# Fitting a minibinder to a plant UBC domain

A phenylalanine stands on a helix near the target's N-terminus, with a proline, leucines and glutamates close by. The target is a UBC core domain-containing protein from flowering plants (Mesangiospermae), and the binder is a 76-residue miniprotein built around a β-sheet. All structures and effects described here come from computation, not laboratory measurement.

Target sequence: MTLGSGGSSVVVPRNFRLLEELERGEKGIGDGTVSYGMDDGDDIYMRSWTGTIIGPHNTVHEGRIYQLKLFCDKDYPEKPPSVRFHSRINMTCVNHETGVVEPKKFGLLANWQREYTMEDILTQLKKEMAAPHNRKLVQPPEGTYF

Starting binder: GVRRVDAEFEYKGRTTIKALLETERNGATYAYVRVDLSGRPYYFLMRRTPDDIIVTDLDDDDPEAQAALRLLRAAQ

Folding the sequences together gives this model.
């Protein structure tokens, strides 16, 4: 049985796109400083995900392990996931009351393209931690949560 | 009714998808499928036609997909 749409237009359905991202996350990403996976293997809707970022060297984030929640609603990937830090962090694009990555302050979410992935989001957030406007910001105590 | 199936197929030549159970509702066939990645099972619902698979994006507002899922989960 052949999978995929049966038409001439090649648009990968949401659940197959998420299956591809799941396979990518399970095999491991690069040097392992960014990772993600589904919260529950019985999540038929593949909505609820957890990401992890290891804080980059030469920043106030160095050595800290940040846990994030990503929520891929029914309109993903046409619209971006909702992204929030569970681990407390002080970054310009992160709401300091809620941990939400504010779309208007984070380029990938502000100018979302369906080809962007959860890996792209986490990788760019890690890069933002090292940006000049973030790298030396005073941080909340390690091991605290929103 | 729900029927047991035992069909496997490859997605992009890498990922084996196992169809476990099927049910028919209003001319559509819904399949409960399993994928094993790194020793962990993952489950989702597929809607298919006689000639091809059209993957149904599950929506909390789609009563036929919800009813199919309910029957399929009760049968496993």
């Amino acid at each position: 049985m052949t999978l995929g749409s049966g038409g001439s237009s090649v648009v990968v359905p949401r659940n197959f796109r998420l299956l591809e991202e799941l396979e990518r996350g399970e095999k491991g990403i690069g040097d392992g400083t960014v990772s993600y996976g589904m919260d529950d293997g019985d999540d038929i809707y593949m909505r609820s995900w957890t990401g992890t970022i290891i804080g980059p060297h030469n920043t106030v984030h160095e050595g800290r392990i940040y846990q994030l929640k990503l929520f891929c609603d029914k309109d993903y990937p046409e619209k971006p996931p909702s992204v929030r830090f569970h681990s407390r962090i002080n970054m310009t694009c992160v709401n300091h009351e809620t941990g939400v990555v504010e779309p208007k302050k984070f380029g990938l979410l502000a100018n979302w393209q369906r080809e962007y992935t959860m890996e792209d989001i986490l990788t760019q957030l890690k890069k933002e931690m090292a940006a000049p406007h973030n790298r030396k910001l005073v941080q909340p105590p390690e091991g605290t949560y929103f | 009714g729900v029927r047991r199936v035992d069909a496997e197929f490859e997605y992009k030549g890498r990922t084996t998808i196992k169809a476990l159970l099927e049910t028919e509702r209003n001319g559509a066939t819904y399949a409960y499928v399993r994928v094993d990645l790194s020793g962990r099972p993952y489950y989702f619902l597929m809607r298919r036609t006689p000639d091809d698979i059209i993957v149904t994006d599950l929506d909390d507002d789609d009563p036929e997909a919800q009813a199919a899922l309910r029957l399929l989960r009760a049968a496993q």

Each variant mutates the running best, initially the starting binder. Residues belong to the binder unless marked as the target's.

## 1. What does D60L do in a binder loop?

By the model, D60L is far less likely to bind. D60 forms a salt bridge with target R47, which leucine cannot make. That loss may be the cause, though the variant has no reliable placement to inspect.

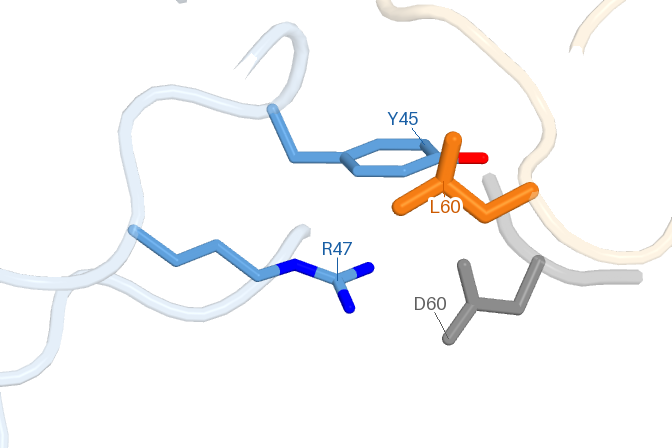
D60L on the earlier pose, with the old side chain in gray, the new one in orange, and target Y45 and R47 in blue. Here and below, any dashes link polar atoms that lie close in one sampled model; some don't hold up in repeat predictions, and the text doesn't count them.

## 2. How does D52Q fare on strand 5?

D52Q makes predicted binding much less likely. It removes a negative charge, but D52 has no lasting contact with the target and the variant cannot be placed with confidence, so contacts offer no explanation.

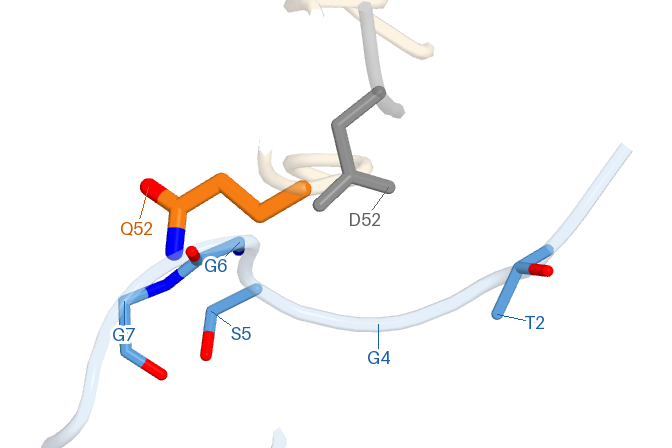
D52Q on the earlier pose, near target T2, G4, S5, G6 and G7.

## 3. What follows from I53T next door?

The model rates I53T more likely to bind, and it becomes the running best. I53 only grazes target residues T2 through S5, and the smaller, polar threonine holds no steady contact. Elsewhere, F44 gains packing against target N15 and F16, and I54 against target P13, while L37 leaves target E26. The benefit may be indirect, with threonine still suiting a strand while letting the sheet sit differently.

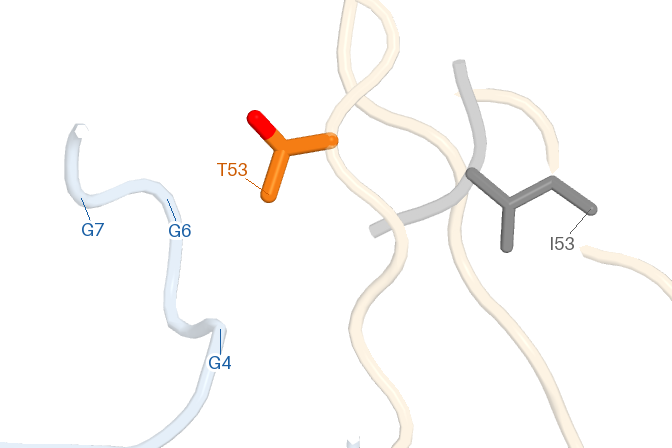
I53T with the old binder on the new pose, near target G4, G6 and G7.

## 4. What does D52Q do beside T53?

Here D52Q is less likely to bind, according to the model. Neither side chain engages the target steadily, but F44 loses target F16, and T56 loses its hydrogen bond to the backbone of target R14. This suggests a change in seating.

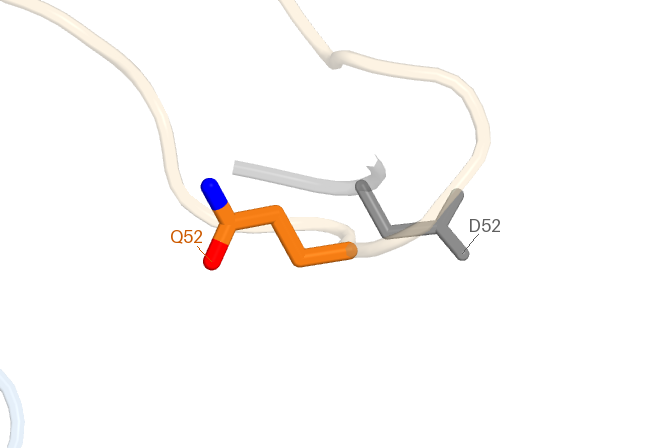
D52Q with the old binder on the new pose and no target residue close enough to draw.

## 5. How does Q66W fare in the binder's helix?

Modelled binding becomes far less likely with Q66W. Glutamine hydrogen-bonds to target Y45, and the bulky tryptophan may not fit in its place, although no dependable pose is available to show this.

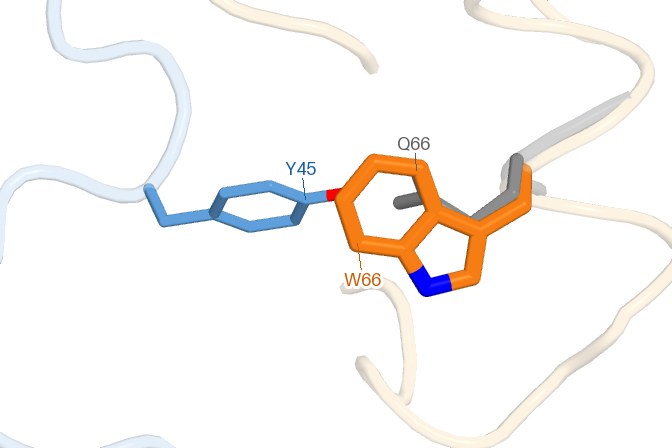
Q66W beside target Y45.

## 6. What does D60L do with T53 present?

D60L is again far less likely to bind in the model, which finds no convincing arrangement for it. The same result in two backgrounds supports a role for the aspartate's salt bridge to target R47.

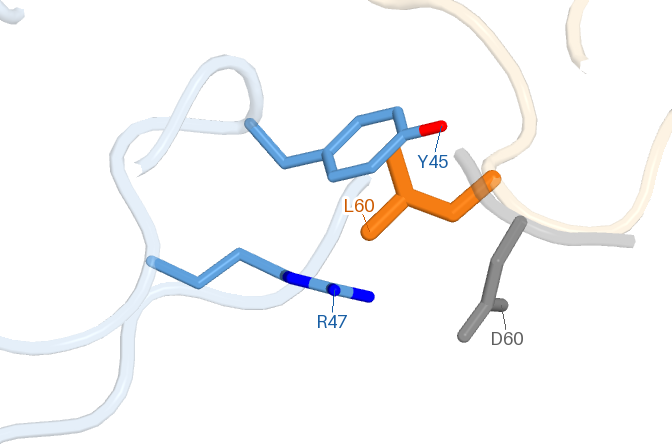
D60L on the earlier pose, beside target Y45 and R47.

## 7. What comes of V55L + D57E?

V55L + D57E is predicted to be much less likely to bind. Both longer side chains reach further: L55 meets target F16, where valine had no steady partner, and E57 keeps target R14 while adding N15. However, F44 loses target F16, and I54 and T56 lose target P13. The new contacts may displace more useful ones, but neither mutation can be singled out.

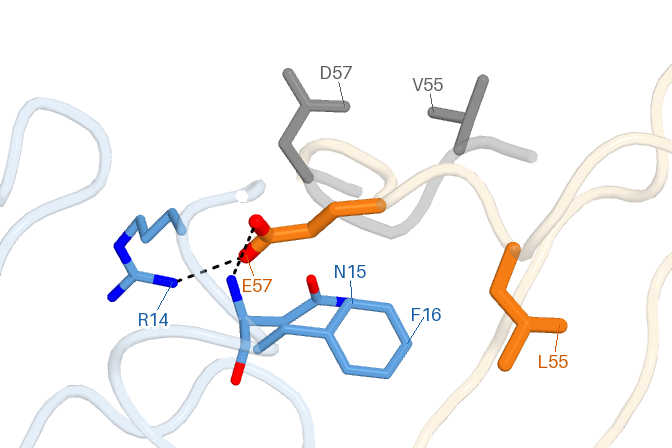
V55L + D57E with the old binder on the new pose, near target R14, N15 and F16.

## 8. How does F44T affect strand 4?

With F44T, the computed chance of binding falls sharply. F44 lies against target N15, F16, L19, I44 and M46, a largely hydrophobic patch. Threonine is probably too small and polar to cover it, and the variant has no trustworthy pose.

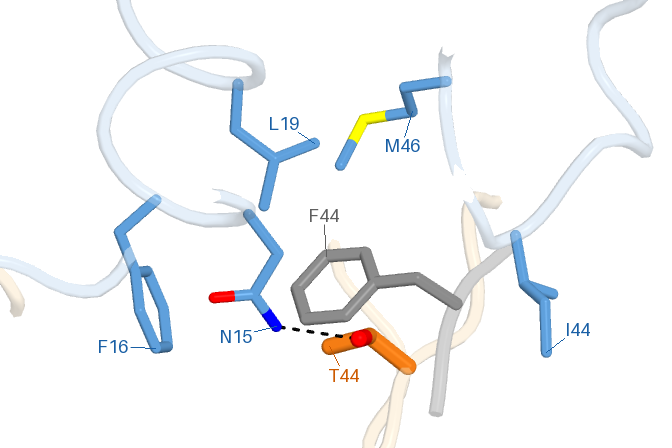
F44T among target N15, F16, L19, I44 and M46.

## 9. What happens with R40K?

R40K is about as likely to bind, by the model, and is not kept. Arginine skims target M38 through G41, whereas lysine forms a salt bridge with target E26. An ion pair may bring little net gain when its charges must give up water to meet.

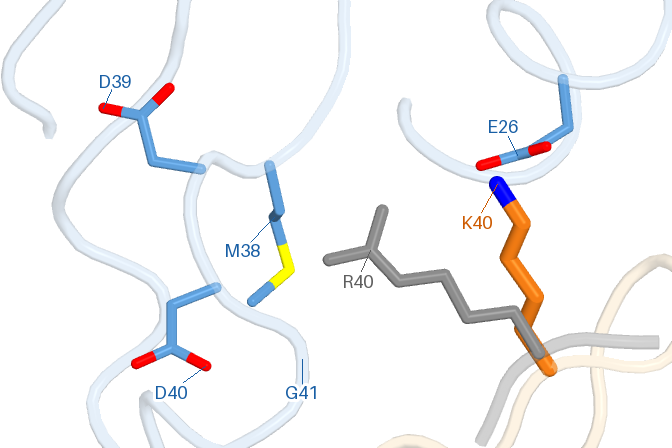
R40K near target E26, M38, D39, D40 and G41.

## 10. How does the loop respond to D59L?

The model finds D59L far less likely to bind. D59 rests against target Y45 and forms a salt bridge with target K74, though it also lies near the like charge of target D73. Leucine keeps only packing on target K74. F44, I54 and T56 lose contacts too, while R73 gains a hydrogen bond to the backbone of target D42. The charge appears to be worth more than relief from repulsion.

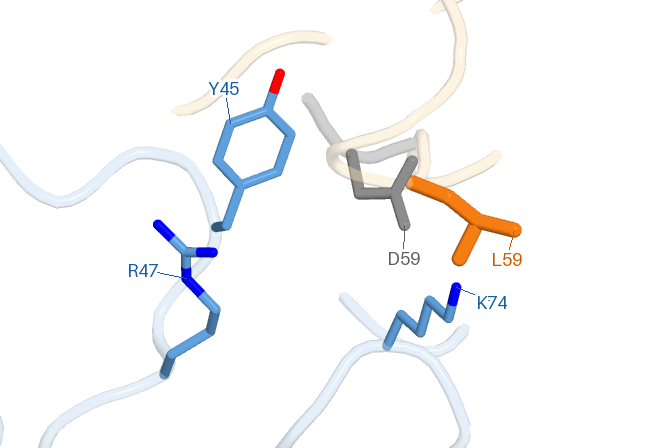
D59L beside target Y45, R47 and K74.

## 11. What does I54E do on strand 5?

I54E lowers the predicted likelihood of binding. Isoleucine packs against target P13, while glutamate merely brushes target S5. Although L37, V55 and D60 gain packing, F44 loses target N15 and F16, and T56 loses target P13. A charged group is plausibly a poor partner for proline's nonpolar ring.

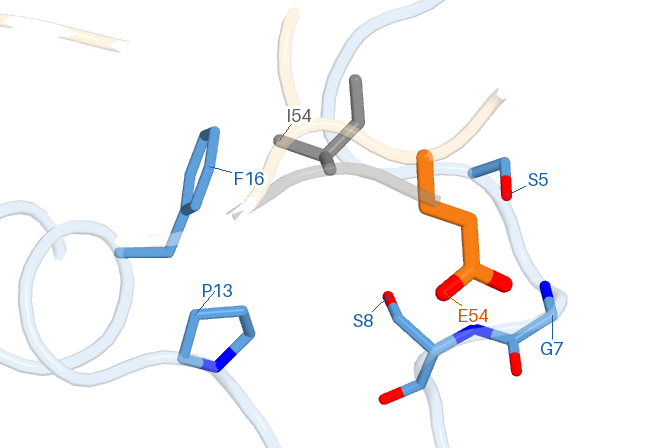
I54E near target S5, S8, P13 and F16.

## 12. How does Y11L + D59E fare?

Y11L + D59E is less likely to bind, by the model. L11 still touches target F16 and E20 and adds target L19, but lacks tyrosine's hydrogen bond to that glutamate. E59 keeps the salt bridge to target K74 but leaves target Y45. Either loss could be responsible.

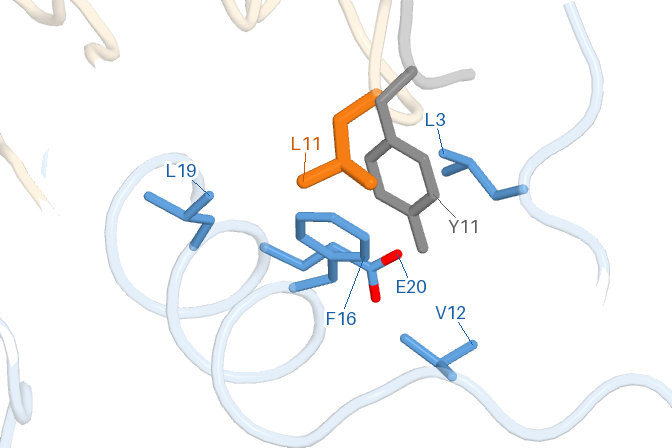
Y11L among target L3, V12, F16, L19 and E20.

## 13. What follows from Y43I on strand 4?

Predicted binding is less likely with Y43I. Y43 makes a backbone-to-backbone hydrogen bond with target G41, whereas isoleucine only grazes target I44. Since that bond needs no side chain, the mutation may act by moving the strand.

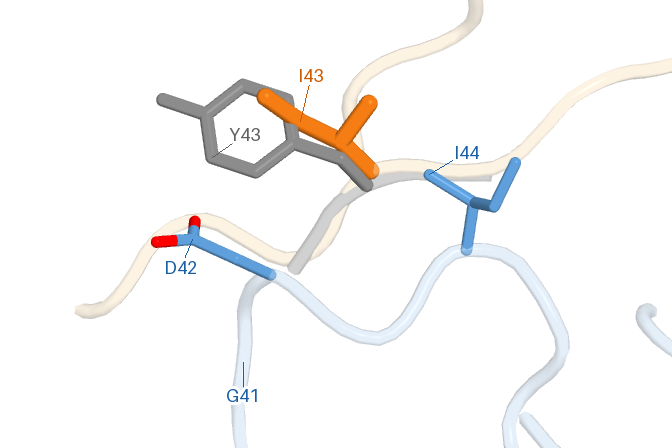
Y43I beside target G41, D42 and I44.

## 14. What does T15I do on strand 2?

T15I is more likely to bind in the model and joins I53T in the running best. Threonine's hydrogen bond to target E23 gives way to packing against target L19 and E23, and binder R14 also settles against that glutamate. Isoleucine keeps the β-branching that suits a strand, and its larger nonpolar surface probably fits this helix face better.

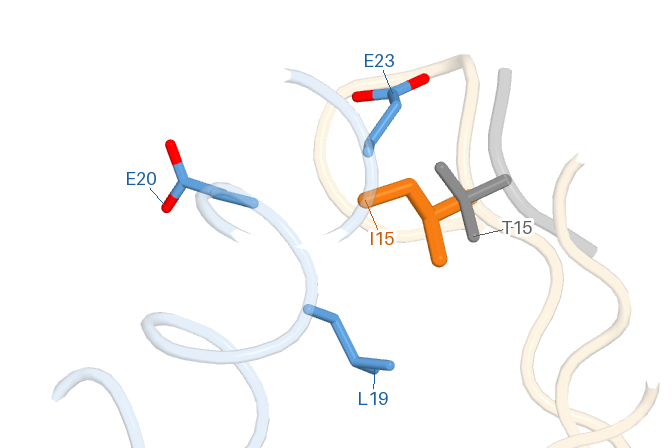
T15I beside target L19, E20 and E23.

## 15. How does V55L fare alone?

On its own, V55L makes modelled binding less likely. Valine has no steady contact, and leucine only just reaches target F16. D57 gains target N15, but F44 loses target N15 and F16, and S38 loses its hydrogen bond to target E26. In this pose, the extra bulk seems to disturb more than it adds.

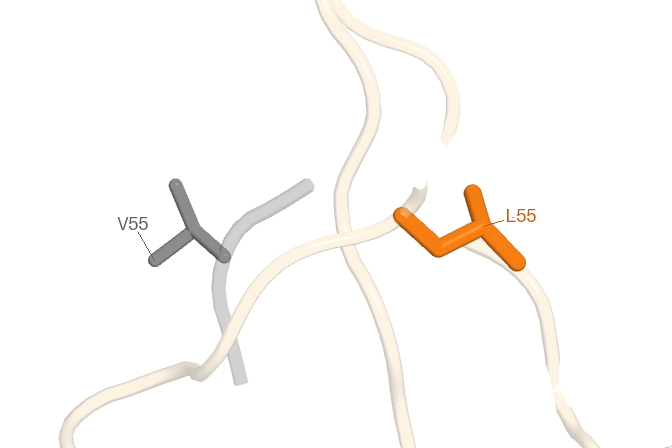
V55L with the old binder on the new pose and no target residue within drawing range.

## 16. What comes of I15L + V35A?

The model judges I15L + V35A less likely to bind. Both positions still touch target L19, but position 15 and binder R14 lose target E23, and I17 loses target L19. New R40 contacts with target G41 and D42 apparently do not compensate. Either the altered branching or the smaller alanine could loosen the packing.

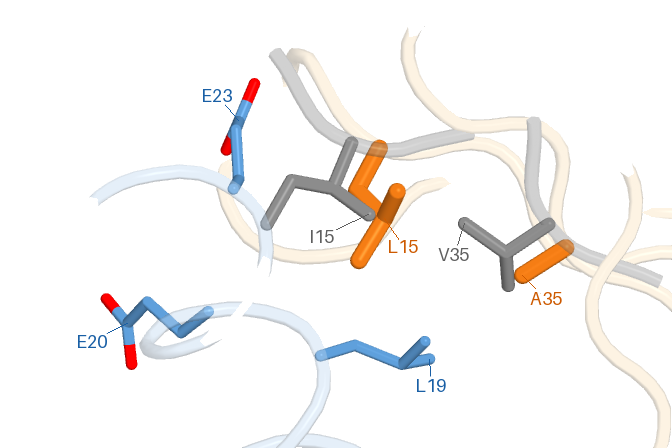
I15L + V35A near target L19, E20 and E23.

## 17. What happens with E22D + R48M?

E22D + R48M leaves the predicted likelihood of binding about the same and is not carried forward. Neither position holds a steady target contact before or after, which may explain why shortening one side chain and neutralizing the other matters little.

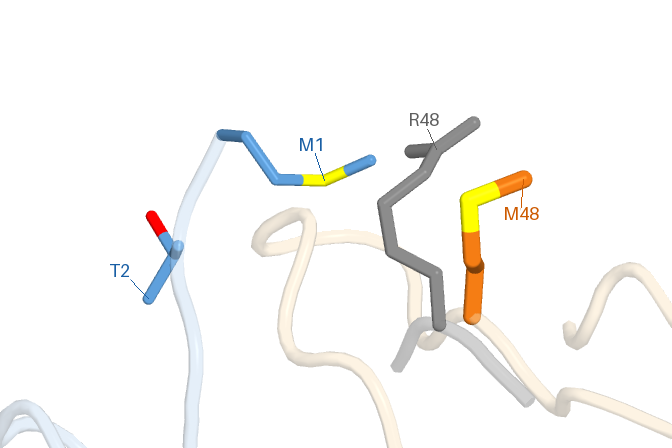
R48M near target M1 and T2.

## 18. How does strand 5 respond to T56Y?

T56Y is far less likely to bind, the model predicts. T56 packs against target P13 and N15 and hydrogen-bonds to the backbone of target R14 and N15. Tyrosine touches target L3, P13 and F16 and has a backbone hydrogen bond to target N15, but the bond to target R14 disappears. I17 and I54 also lose packing. The ring probably cannot reproduce threonine's close polar fit.

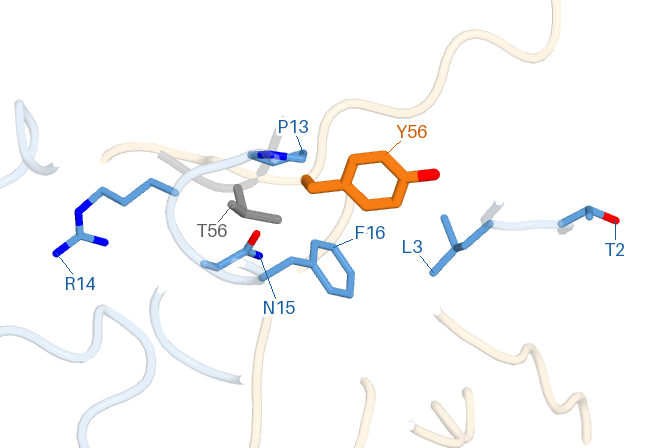
T56Y among target L3, P13, R14, N15 and F16.

## 19. What does D52Q + V55L do?

D52Q + V55L is far more likely to bind, by the model, and becomes the running best. The pose shifts. Where D52 grazes target T2, Q52 brushes target S8, S9 and V11. Unlike the unengaged valine, L55 packs against target V12, P13 and F16 and pairs its backbone with target V11. E8 and E10 gain backbone hydrogen bonds to target M1, and E10 also to target L3. In exchange, K12 loses packing on target E20, and I15 leaves target L19 and E23.

Each mutation fares worse when tried singly, so the gain appears to need both. Together they may favor a pose in which the target's N-terminal segment extends the binder's sheet.

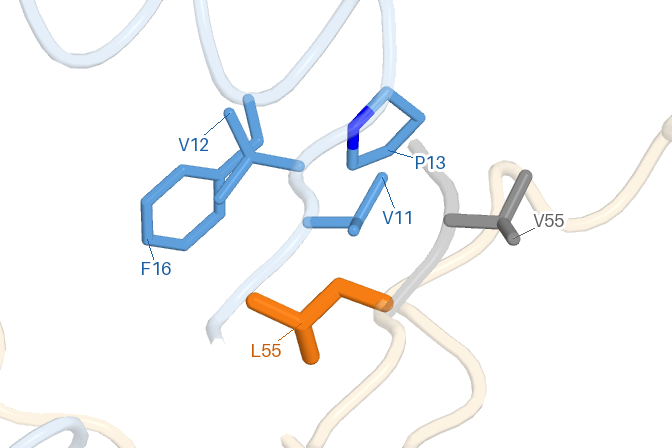
V55L beside target V11, V12, P13 and F16.

## What this target wants from a binder

The best design overall carries T15I + D52Q + I53T + V55L. It is predicted to be far more likely to bind than the start, with a confidently modelled interface.

Its sequence: GVRRVDAEFEYKGRITIKALLETERNGATYAYVRVDLSGRPYYFLMRRTPDQTILTDLDDDDPEAQAALRLLRAAQ

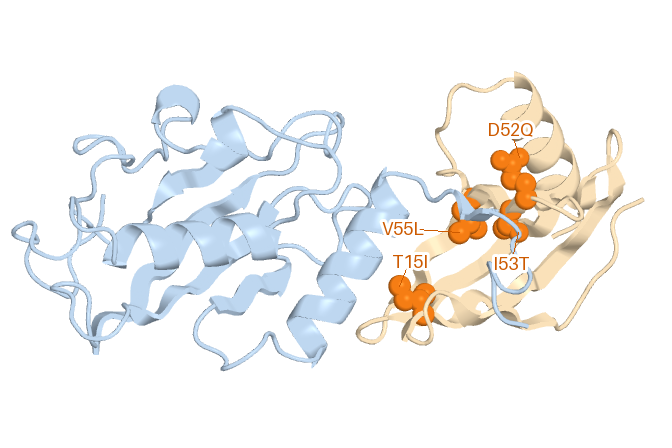
The whole final complex, with the target pale blue, the binder pale orange, and side chains that differ from the start as orange spheres.

The predictions favor a hydrophobic sheet face over target P13, F16 and L19. Aromatic Y11, Y42 and F44 supply it, along with aliphatic I15, I17, V35, L37 and L55, the last favored only alongside Q52. They also favor backbone pairing with the target's N-terminal segment: E8 and E10 at target M1 and L3, and D51, T53 and L55 at target S9 and V11, with nonpolar F9 and I54 packing alongside. At the acidic rim, basic or polar side chains fit, as K12, R14 and S38 meet target E20, E23 and E26 respectively.

The predictions disfavor a small polar residue at 44, an acid at 54, isoleucine at 43, large aromatics at 56 or 66, and leucine in place of the aspartates at 59 and 60. Those lessons come from before the pose shift, and among these positions only 44 and 54 remain steady contacts in the final interface. Each side chain is best judged together with its neighbors and the pose they produce.